# Reading an antibody interface with ribosomal protein bL33

The target is bL33, a protein of the bacterial large ribosomal subunit: MAVSPREKIMLQSTGKTKAGKPTGTFYTTYKNKRNTTDKLNIKKFDPRAWNSETSKCGMHVLFKEKKIPK

The starting binder is an antibody Fv, made of heavy-chain and light-chain variable domains: VH: EVQLVQSGAEVKKPGSSVKVSCKASGGSFRYSQFSWVRQAPGQGLEWMGAIMVIYDATNYAQKFQGRVTITADESTSTAYMELSSLRSEDTAVYYCARELLYELTGDYWGQGTLVTVSS VL: NFMLTQPHSVSESPGKTVTISCTRSSGSIGDTSVQWYQQRPGSAPTTVIYEDSERPSGVPDRFSGSIDSSSNSASLTISGLKTEDEADYYCQSFDLIMLVDVFGGGTKLTVL

Residues are numbered sequentially along each chain, without an antibody numbering scheme. Every structure and binding effect here is computed, and none has been measured.

The site combines strands and loops. The target's strands supply Met10, Gln12, Lys44 and the aromatic rings of Phe26, Tyr27 and Phe45. Its loops add a largely polar stretch between Thr17 and Thr25, along with Pro47, Arg48, Cys57 and Pro69.

In the starting model, the heavy chain covers the aromatic residues, and heavy-chain Gln33 and Glu99 hold target Arg48 through a hydrogen bond and a salt bridge. The light chain meets target Thr17, Lys21 and Pro22 and also reaches Met10, Phe26 and Pro69. Each design below is made from, and compared with, the best one so far, called the parent.

## 1. Light-chain D52E

In the light-chain D52E variant, the binder's predicted hold on the target is weaker. Asp52, in the CDR-L2 binding loop, forms a salt bridge with target Lys21. Glutamate keeps the negative charge but carries it one carbon farther out, which may spoil the geometry of the pair. That is an inference, since the variant has no reliable modelled pose. Asp52 stays.

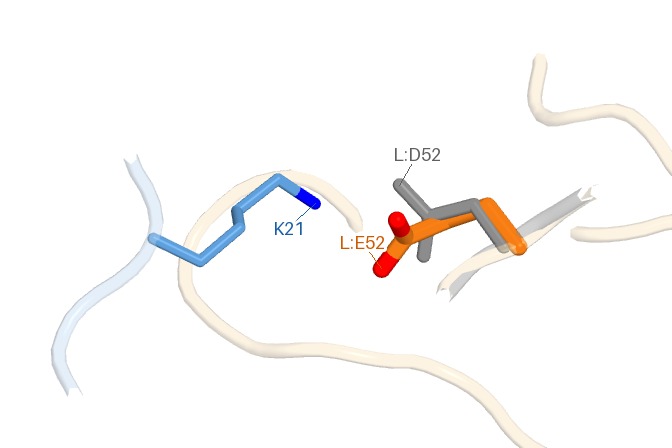
Light-chain D52E laid onto the parent's pose, with the old side chain in gray, the new one in orange and target Lys21 in blue. Dashes in these pictures mark polar contacts in a single prediction; some don't hold up in repeat predictions, and the text doesn't count them.

## 2. Heavy-chain Y102H and light-chain M98D

For this binder, heavy-chain Y102H with light-chain M98D is predicted to hinder binding. Tyr102 in CDR-H3 rests against target Phe45, Cys57 and Gly58, while Met98 in CDR-L3 lies against target Pro69. Histidine offers a smaller ring, and aspartate brings a charge toward a nonpolar proline. Either could be costly, but the variant's placement is uncertain and the effects cannot be separated. Neither replacement is kept.

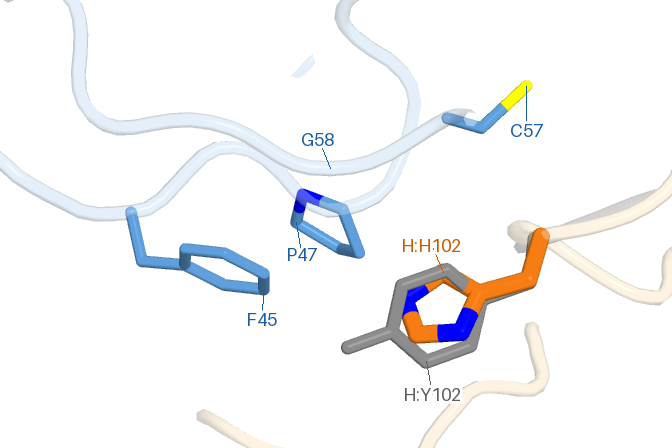
Heavy-chain Y102H with target Phe45, Pro47, Cys57 and Gly58.

## 3. Light-chain S33Y and L96S

With light-chain S33Y and L96S, the prediction is weakened binding relative to the parent. Ser33 in CDR-L1 only grazes target Lys21. Leu96 in CDR-L3 sits against target Pro22 and makes a backbone hydrogen bond to target Lys66. Serine may give up useful nonpolar contact, or tyrosine may crowd its neighbours, and no dependable pose emerges to decide between them. The parent stands.

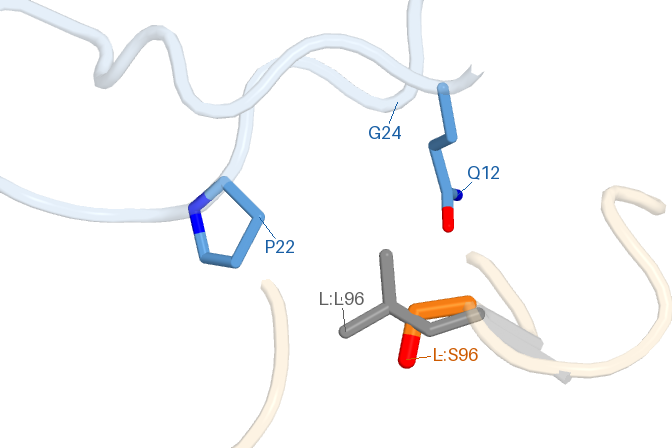
Light-chain L96S laid onto the parent's pose, with target Gln12, Pro22 and Gly24.

## 4. Heavy-chain L104E and light-chain E51M

In the variant with heavy-chain L104E and light-chain E51M, the modelled hold is weaker. Leu104 in CDR-H3 contacts target Cys57, and Glu51 in CDR-L2 both touches and hydrogen-bonds to target Thr17. The replacements put a charge at a nonpolar contact and remove a good hydrogen-bond acceptor from a polar one. Both are plausible mismatches, though the new complex is too uncertain to inspect. Both are dropped.

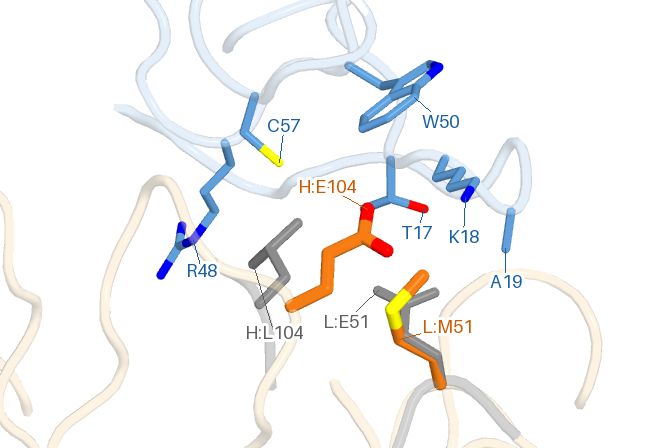
Light-chain E51M and heavy-chain L104E laid onto the parent's pose, with target Thr17, Lys18, Ala19, Arg48, Trp50 and Cys57.

## 5. Light-chain F94K and L96F

Together, light-chain F94K and L96F are predicted to help binding greatly. Both lie in CDR-L3. Where Leu96 touches target Pro22 and bonds through its backbone to Lys66, Phe96 loses that bond but spreads across target Pro22, Thr23 and Gly24. A flat ring plausibly suits this loop, where glycine leaves the backbone accessible.

Phe94 only brushes target Gly24, and Lys94 makes no steady target contact. Elsewhere, heavy-chain Ala57 moves from target Tyr27 to Phe26, and heavy-chain Leu104 picks up target Lys18. The new ring is the most visible change, but this comparison cannot assign credit to either replacement. Both enter the new parent.

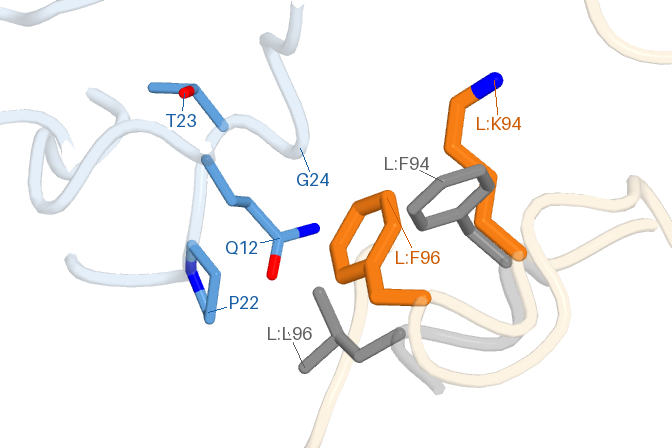
Light-chain L96F and F94K with target Gln12, Pro22, Thr23 and Gly24.

## 6. Light-chain E51T

For light-chain E51T, computed binding is greatly weakened relative to the parent. Threonine can form hydrogen bonds, but it is neutral and shorter than glutamate, so it may fail to reach target Thr17 as Glu51 does. There is no trustworthy pose to confirm this. Glu51 is retained.

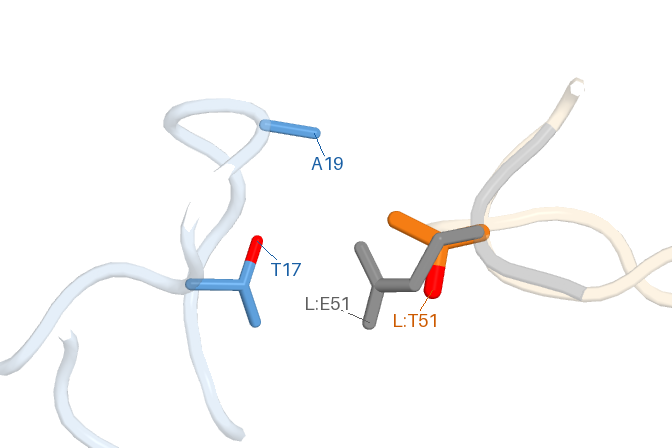
Light-chain E51T laid onto the parent's pose, with target Thr17 and Ala19.

## 7. Heavy-chain N59D

In the heavy-chain N59D variant, the predicted hold is far weaker. Asn59 in CDR-H2 lies against target Phe26. Aspartate is almost the same size, which points to charge as the problem: a carboxylate is costly to shield from water beside an aromatic ring. The variant cannot be placed with confidence, and Asn59 stays.

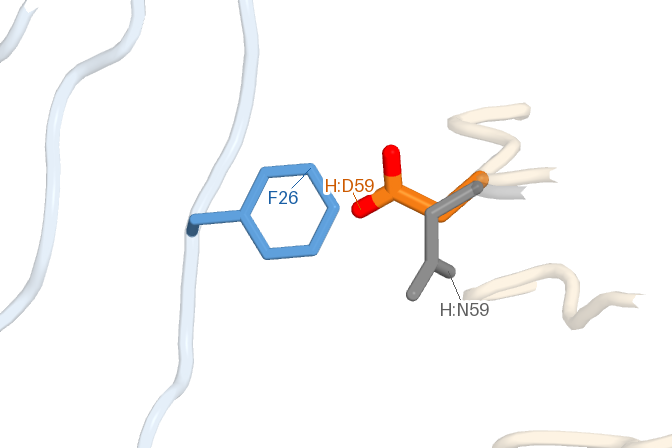
Heavy-chain N59D laid onto the parent's pose, with target Phe26.

## 8. Light-chain D31Y and I97M

For this binder, light-chain D31Y with I97M is expected to hinder binding severely. Asp31 in CDR-L1 scarcely reaches target Pro22, and Ile97 in CDR-L3 scarcely reaches target Pro69. These faint contacts do not explain so large a loss, and the variant yields no reliable arrangement. Neither replacement carries forward.

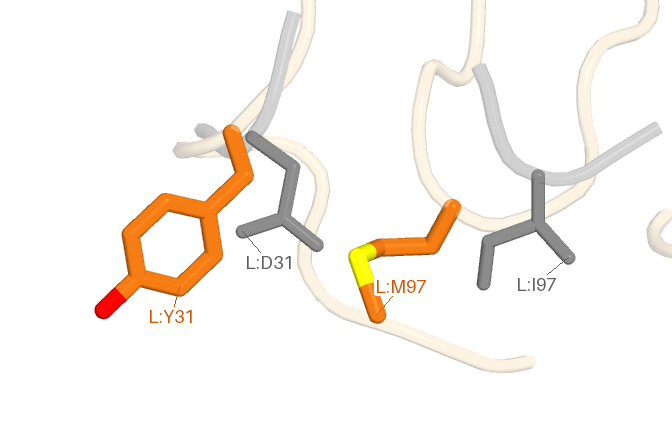
Light-chain I97M and D31Y laid onto the parent's pose, with no target residue close enough to draw.

## 9. Heavy-chain A57F

With heavy-chain A57F, predicted binding falls far below the parent's. Ala57 in CDR-H2 touches target Phe26, and phenylalanine keeps that contact while adding target Thr28. However, heavy-chain Tyr55 loses target Lys44, and light-chain Met98 loses target Pro69. The larger side chain seems to gain local contact at the expense of the wider fit. Alanine remains.

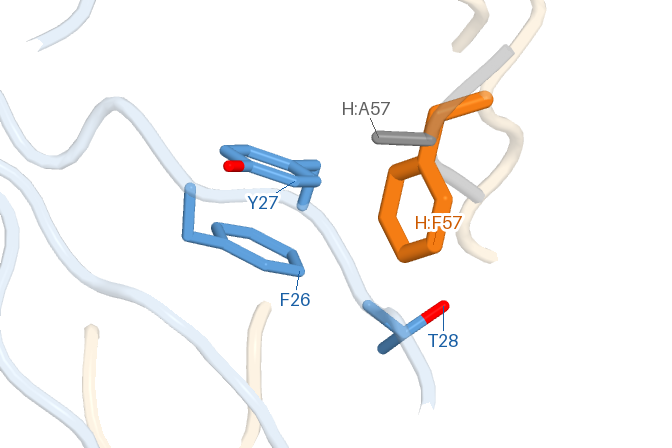
Heavy-chain A57F with target Phe26, Tyr27 and Thr28.

## 10. Light-chain E51S

In the light-chain E51S variant, the computed hold is much weaker. As with threonine, a short hydroxyl side chain replaces the glutamate that bonds to target Thr17, and the pose becomes uncertain. Together, the two designs suggest that this position needs glutamate's reach, its charge or both. The parent keeps Glu51.

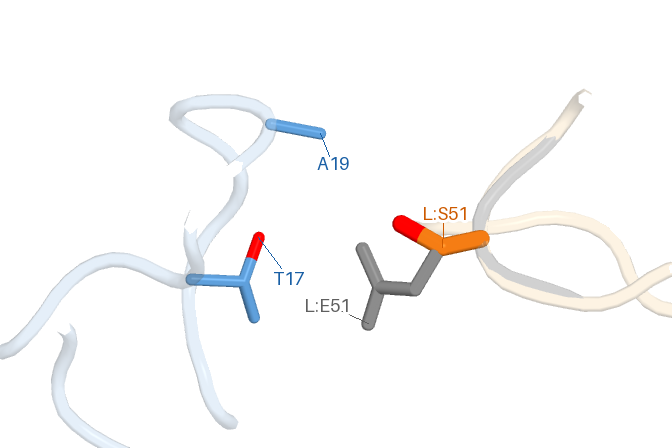
Light-chain E51S laid onto the parent's pose, with target Thr17 and Ala19.

## 11. Heavy-chain M52N

Heavy-chain M52N is predicted to hinder binding greatly. Met52 in CDR-H2 fits against target Thr25. A flexible, nonpolar methionine can settle around a threonine's methyl group, which the shorter, polar asparagine probably does less well. The variant's own contacts are unresolved, and Met52 stays.

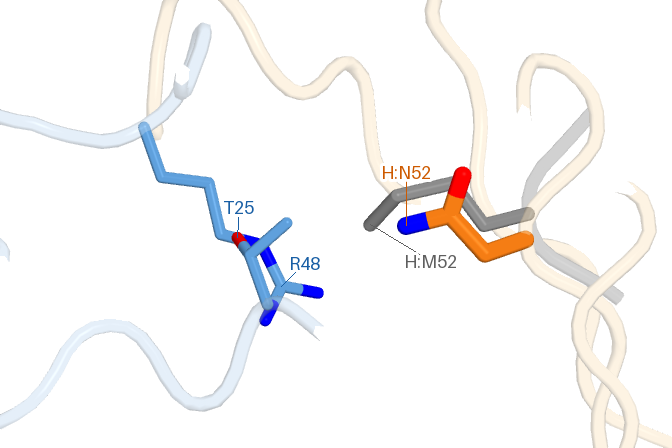
Heavy-chain M52N with target Thr25 and Arg48.

## 12. Heavy-chain Y102K

For heavy-chain Y102K, the prediction is improved binding relative to the parent. Tyrosine's contacts with target Phe45, Cys57 and Gly58 give way to lysine's with Pro47 and Cys57. Lysine's long carbon chain may provide the packing while its charged tip stays in water, so an aromatic ring appears dispensable here. Lys102 joins the parent.

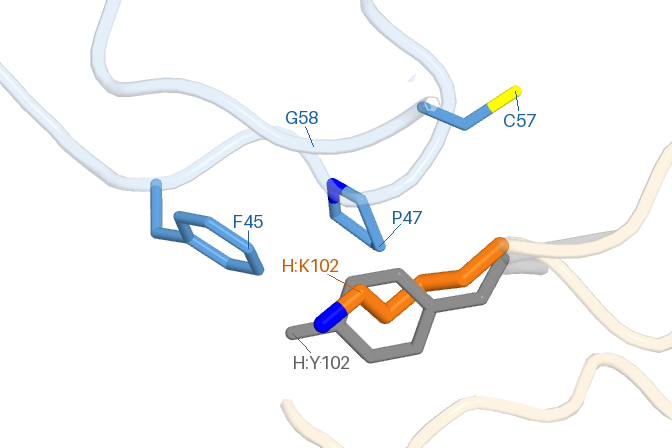
Heavy-chain Y102K with target Phe45, Pro47, Cys57 and Gly58.

## 13. Light-chain K94F

In the light-chain K94F variant, the modelled hold is far weaker. Lys94 lies near target Arg48, a pairing of like charges that looks unfavorable, and the restored phenylalanine does find a contact with target Tyr27. But the pose shifts. Light-chain Thr32 loses its backbone hydrogen bond to target Lys21, while light-chain Phe96 and Leu99 lose target Thr23 and Pro69, respectively.

This reversal isolates one replacement from design 5 and shows that position 94 matters in the current parent. Lysine may allow a seating that phenylalanine disturbs, and it is kept.

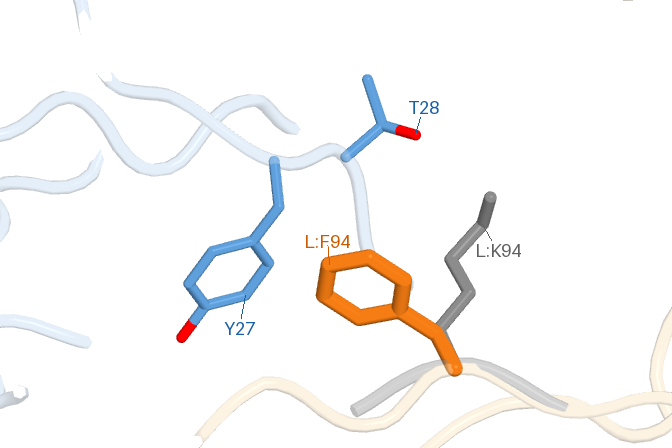
Light-chain K94F, with the parent binder laid onto the new pose beside target Tyr27 and Thr28.

## 14. Light-chain M98Y

For this binder, light-chain M98Y is predicted to be roughly binding-neutral. Met98 rests on target Pro69, whereas tyrosine only skims it. Close packing from this position therefore seems not to be essential. With no clear gain, the parent keeps methionine.

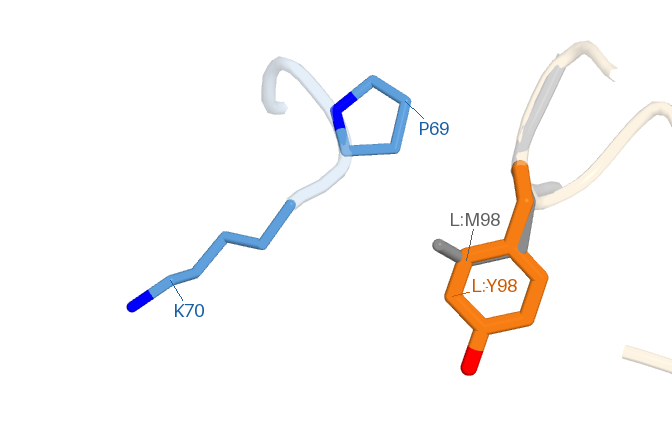
Light-chain M98Y with target Pro69 and Lys70.

## 15. Heavy-chain Y55V

With heavy-chain Y55V, computed binding is sharply weakened relative to the parent. Tyr55 in CDR-H2 nestles against target Thr25, Tyr27 and Lys44 and hydrogen-bonds to the backbone of target Phe45. Valine has neither the ring nor the hydroxyl, so it probably sacrifices both roles, although no firm pose is available. Tyr55 stays.

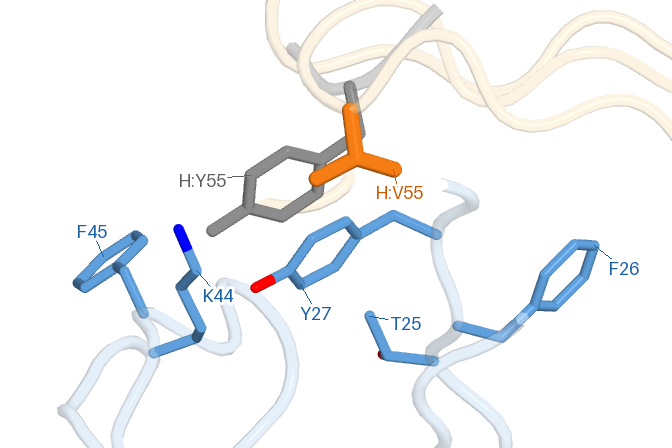
Heavy-chain Y55V with target Thr25, Phe26, Tyr27, Lys44 and Phe45.

## 16. Light-chain S33D

In the light-chain S33D variant, the predicted hold is much weaker. Ser33 lightly touches target Lys21, so an acid here might seem a natural salt-bridge partner. Yet no convincing complex results, and the parent's contacts do not explain the loss. A nearby opposite charge is no guarantee of a useful pair. Serine is retained.

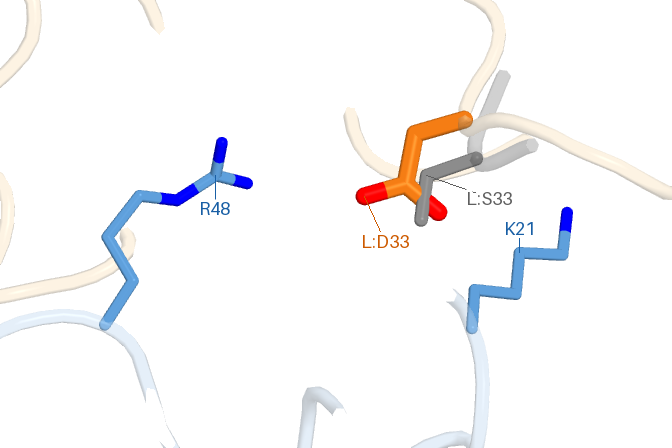
Light-chain S33D with target Lys21 and Arg48.

## 17. Light-chain I97S

Light-chain I97S is predicted to help binding. Isoleucine and serine both make only glancing contact with target Pro69, so direct contacts do not account for the gain. A small polar residue may simply suit this edge of CDR-L3 better. Ser97 is carried forward.

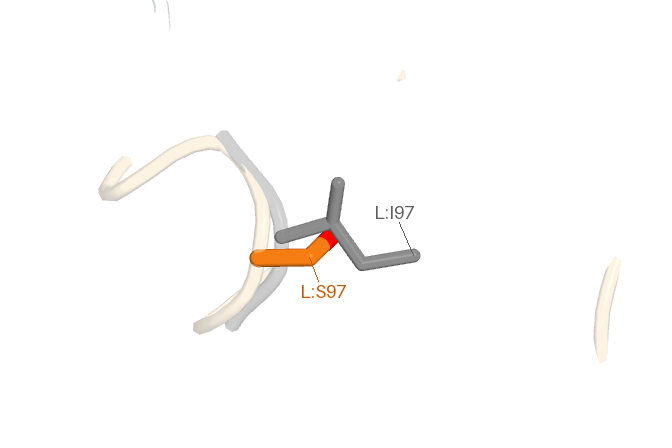
Light-chain I97S, with no target residue close enough to draw.

## 18. Heavy-chain Y55W and light-chain S33W

For heavy-chain Y55W with light-chain S33W, the prediction is greatly weakened binding relative to the parent. Trp55 still touches target Thr25, Tyr27 and Lys44 and adds packing against Phe45 and Phe63, but it lacks tyrosine's hydrogen bond to the Phe45 backbone. Trp33 reaches target Thr17 and Thr23, where serine only grazes Lys21. Meanwhile, heavy-chain Leu104 loses target Lys18 and Cys57.

The missing bond or the added bulk could be responsible, and neither replacement can be blamed alone. The parent is unchanged.

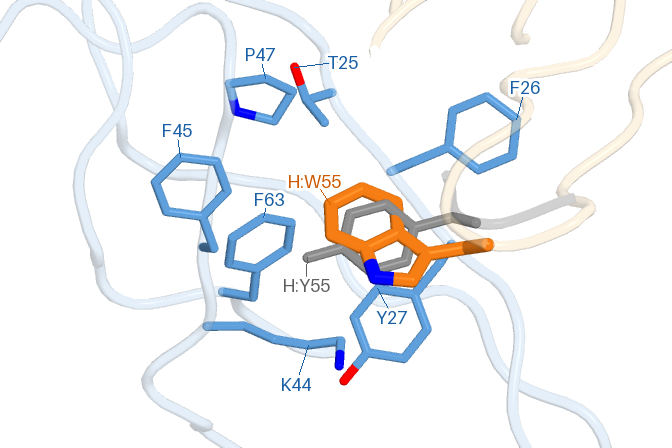
Heavy-chain Y55W with target Thr25, Phe26, Tyr27, Lys44, Phe45, Pro47 and Phe63.

## The resulting binder

Design 17 ranks best overall, with this sequence: VH: EVQLVQSGAEVKKPGSSVKVSCKASGGSFRYSQFSWVRQAPGQGLEWMGAIMVIYDATNYAQKFQGRVTITADESTSTAYMELSSLRSEDTAVYYCARELLKELTGDYWGQGTLVTVSS VL: NFMLTQPHSVSESPGKTVTISCTRSSGSIGDTSVQWYQQRPGSAPTTVIYEDSERPSGVPDRFSGSIDSSSNSASLTISGLKTEDEADYYCQSKDFSMLVDVFGGGTKLTVL

It carries heavy-chain Y102K and light-chain F94K, L96F and I97S. Its predicted binding is far better than the starting binder's, and its interface is modelled with confidence.

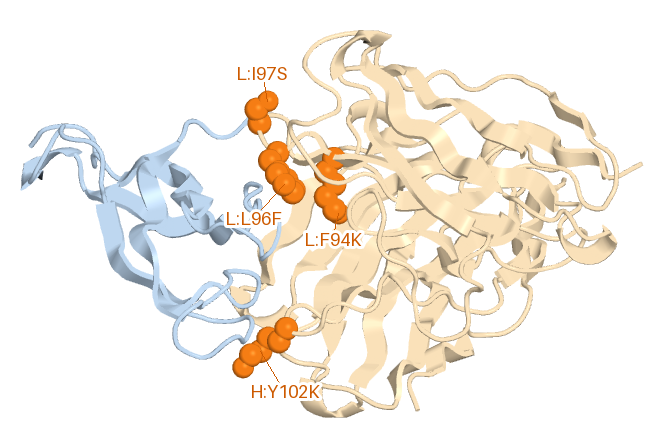
The whole final complex, with the target in pale blue, the binder in pale orange and side chains that differ from the start as orange spheres.

## What bL33 wants from a binder

On the heavy chain, the predictions favor a closely fitted CDR-H2. Tyr55 combines ring packing with a hydrogen bond to the target's Phe45 backbone, nonpolar Met52 meets target Thr25, and small Ala57 and neutral Asn59 sit against target Phe26. In CDR-H3, lysine is preferred to tyrosine at position 102, beside target Pro47. Heavy-chain Gln33, Glu99 and Leu101 engage target Arg48 in the models, though no replacement tests them.

On the light chain, the predictions favor specific acids: Asp52 for target Lys21, and glutamate at position 51, even though its earlier bond to target Thr17 is not among the final contacts. In CDR-L3, they favor Lys94 together with an aromatic Phe96 over target Pro22 to Gly24, and a small polar Ser97. Position 98 accepts methionine or tyrosine, while the untested Leu99 covers target Met10, Phe26 and Pro69.

The predictions argue against acids at heavy-chain position 59 and light-chain position 33, and against the shorter side chains tried at heavy-chain positions 52 and 55 and light-chain position 51. They also counsel caution with bulk. Phenylalanine at heavy-chain position 57 or light-chain position 94 gains local contact while contacts elsewhere disappear, so a larger side chain is best judged by its effect on the whole interface.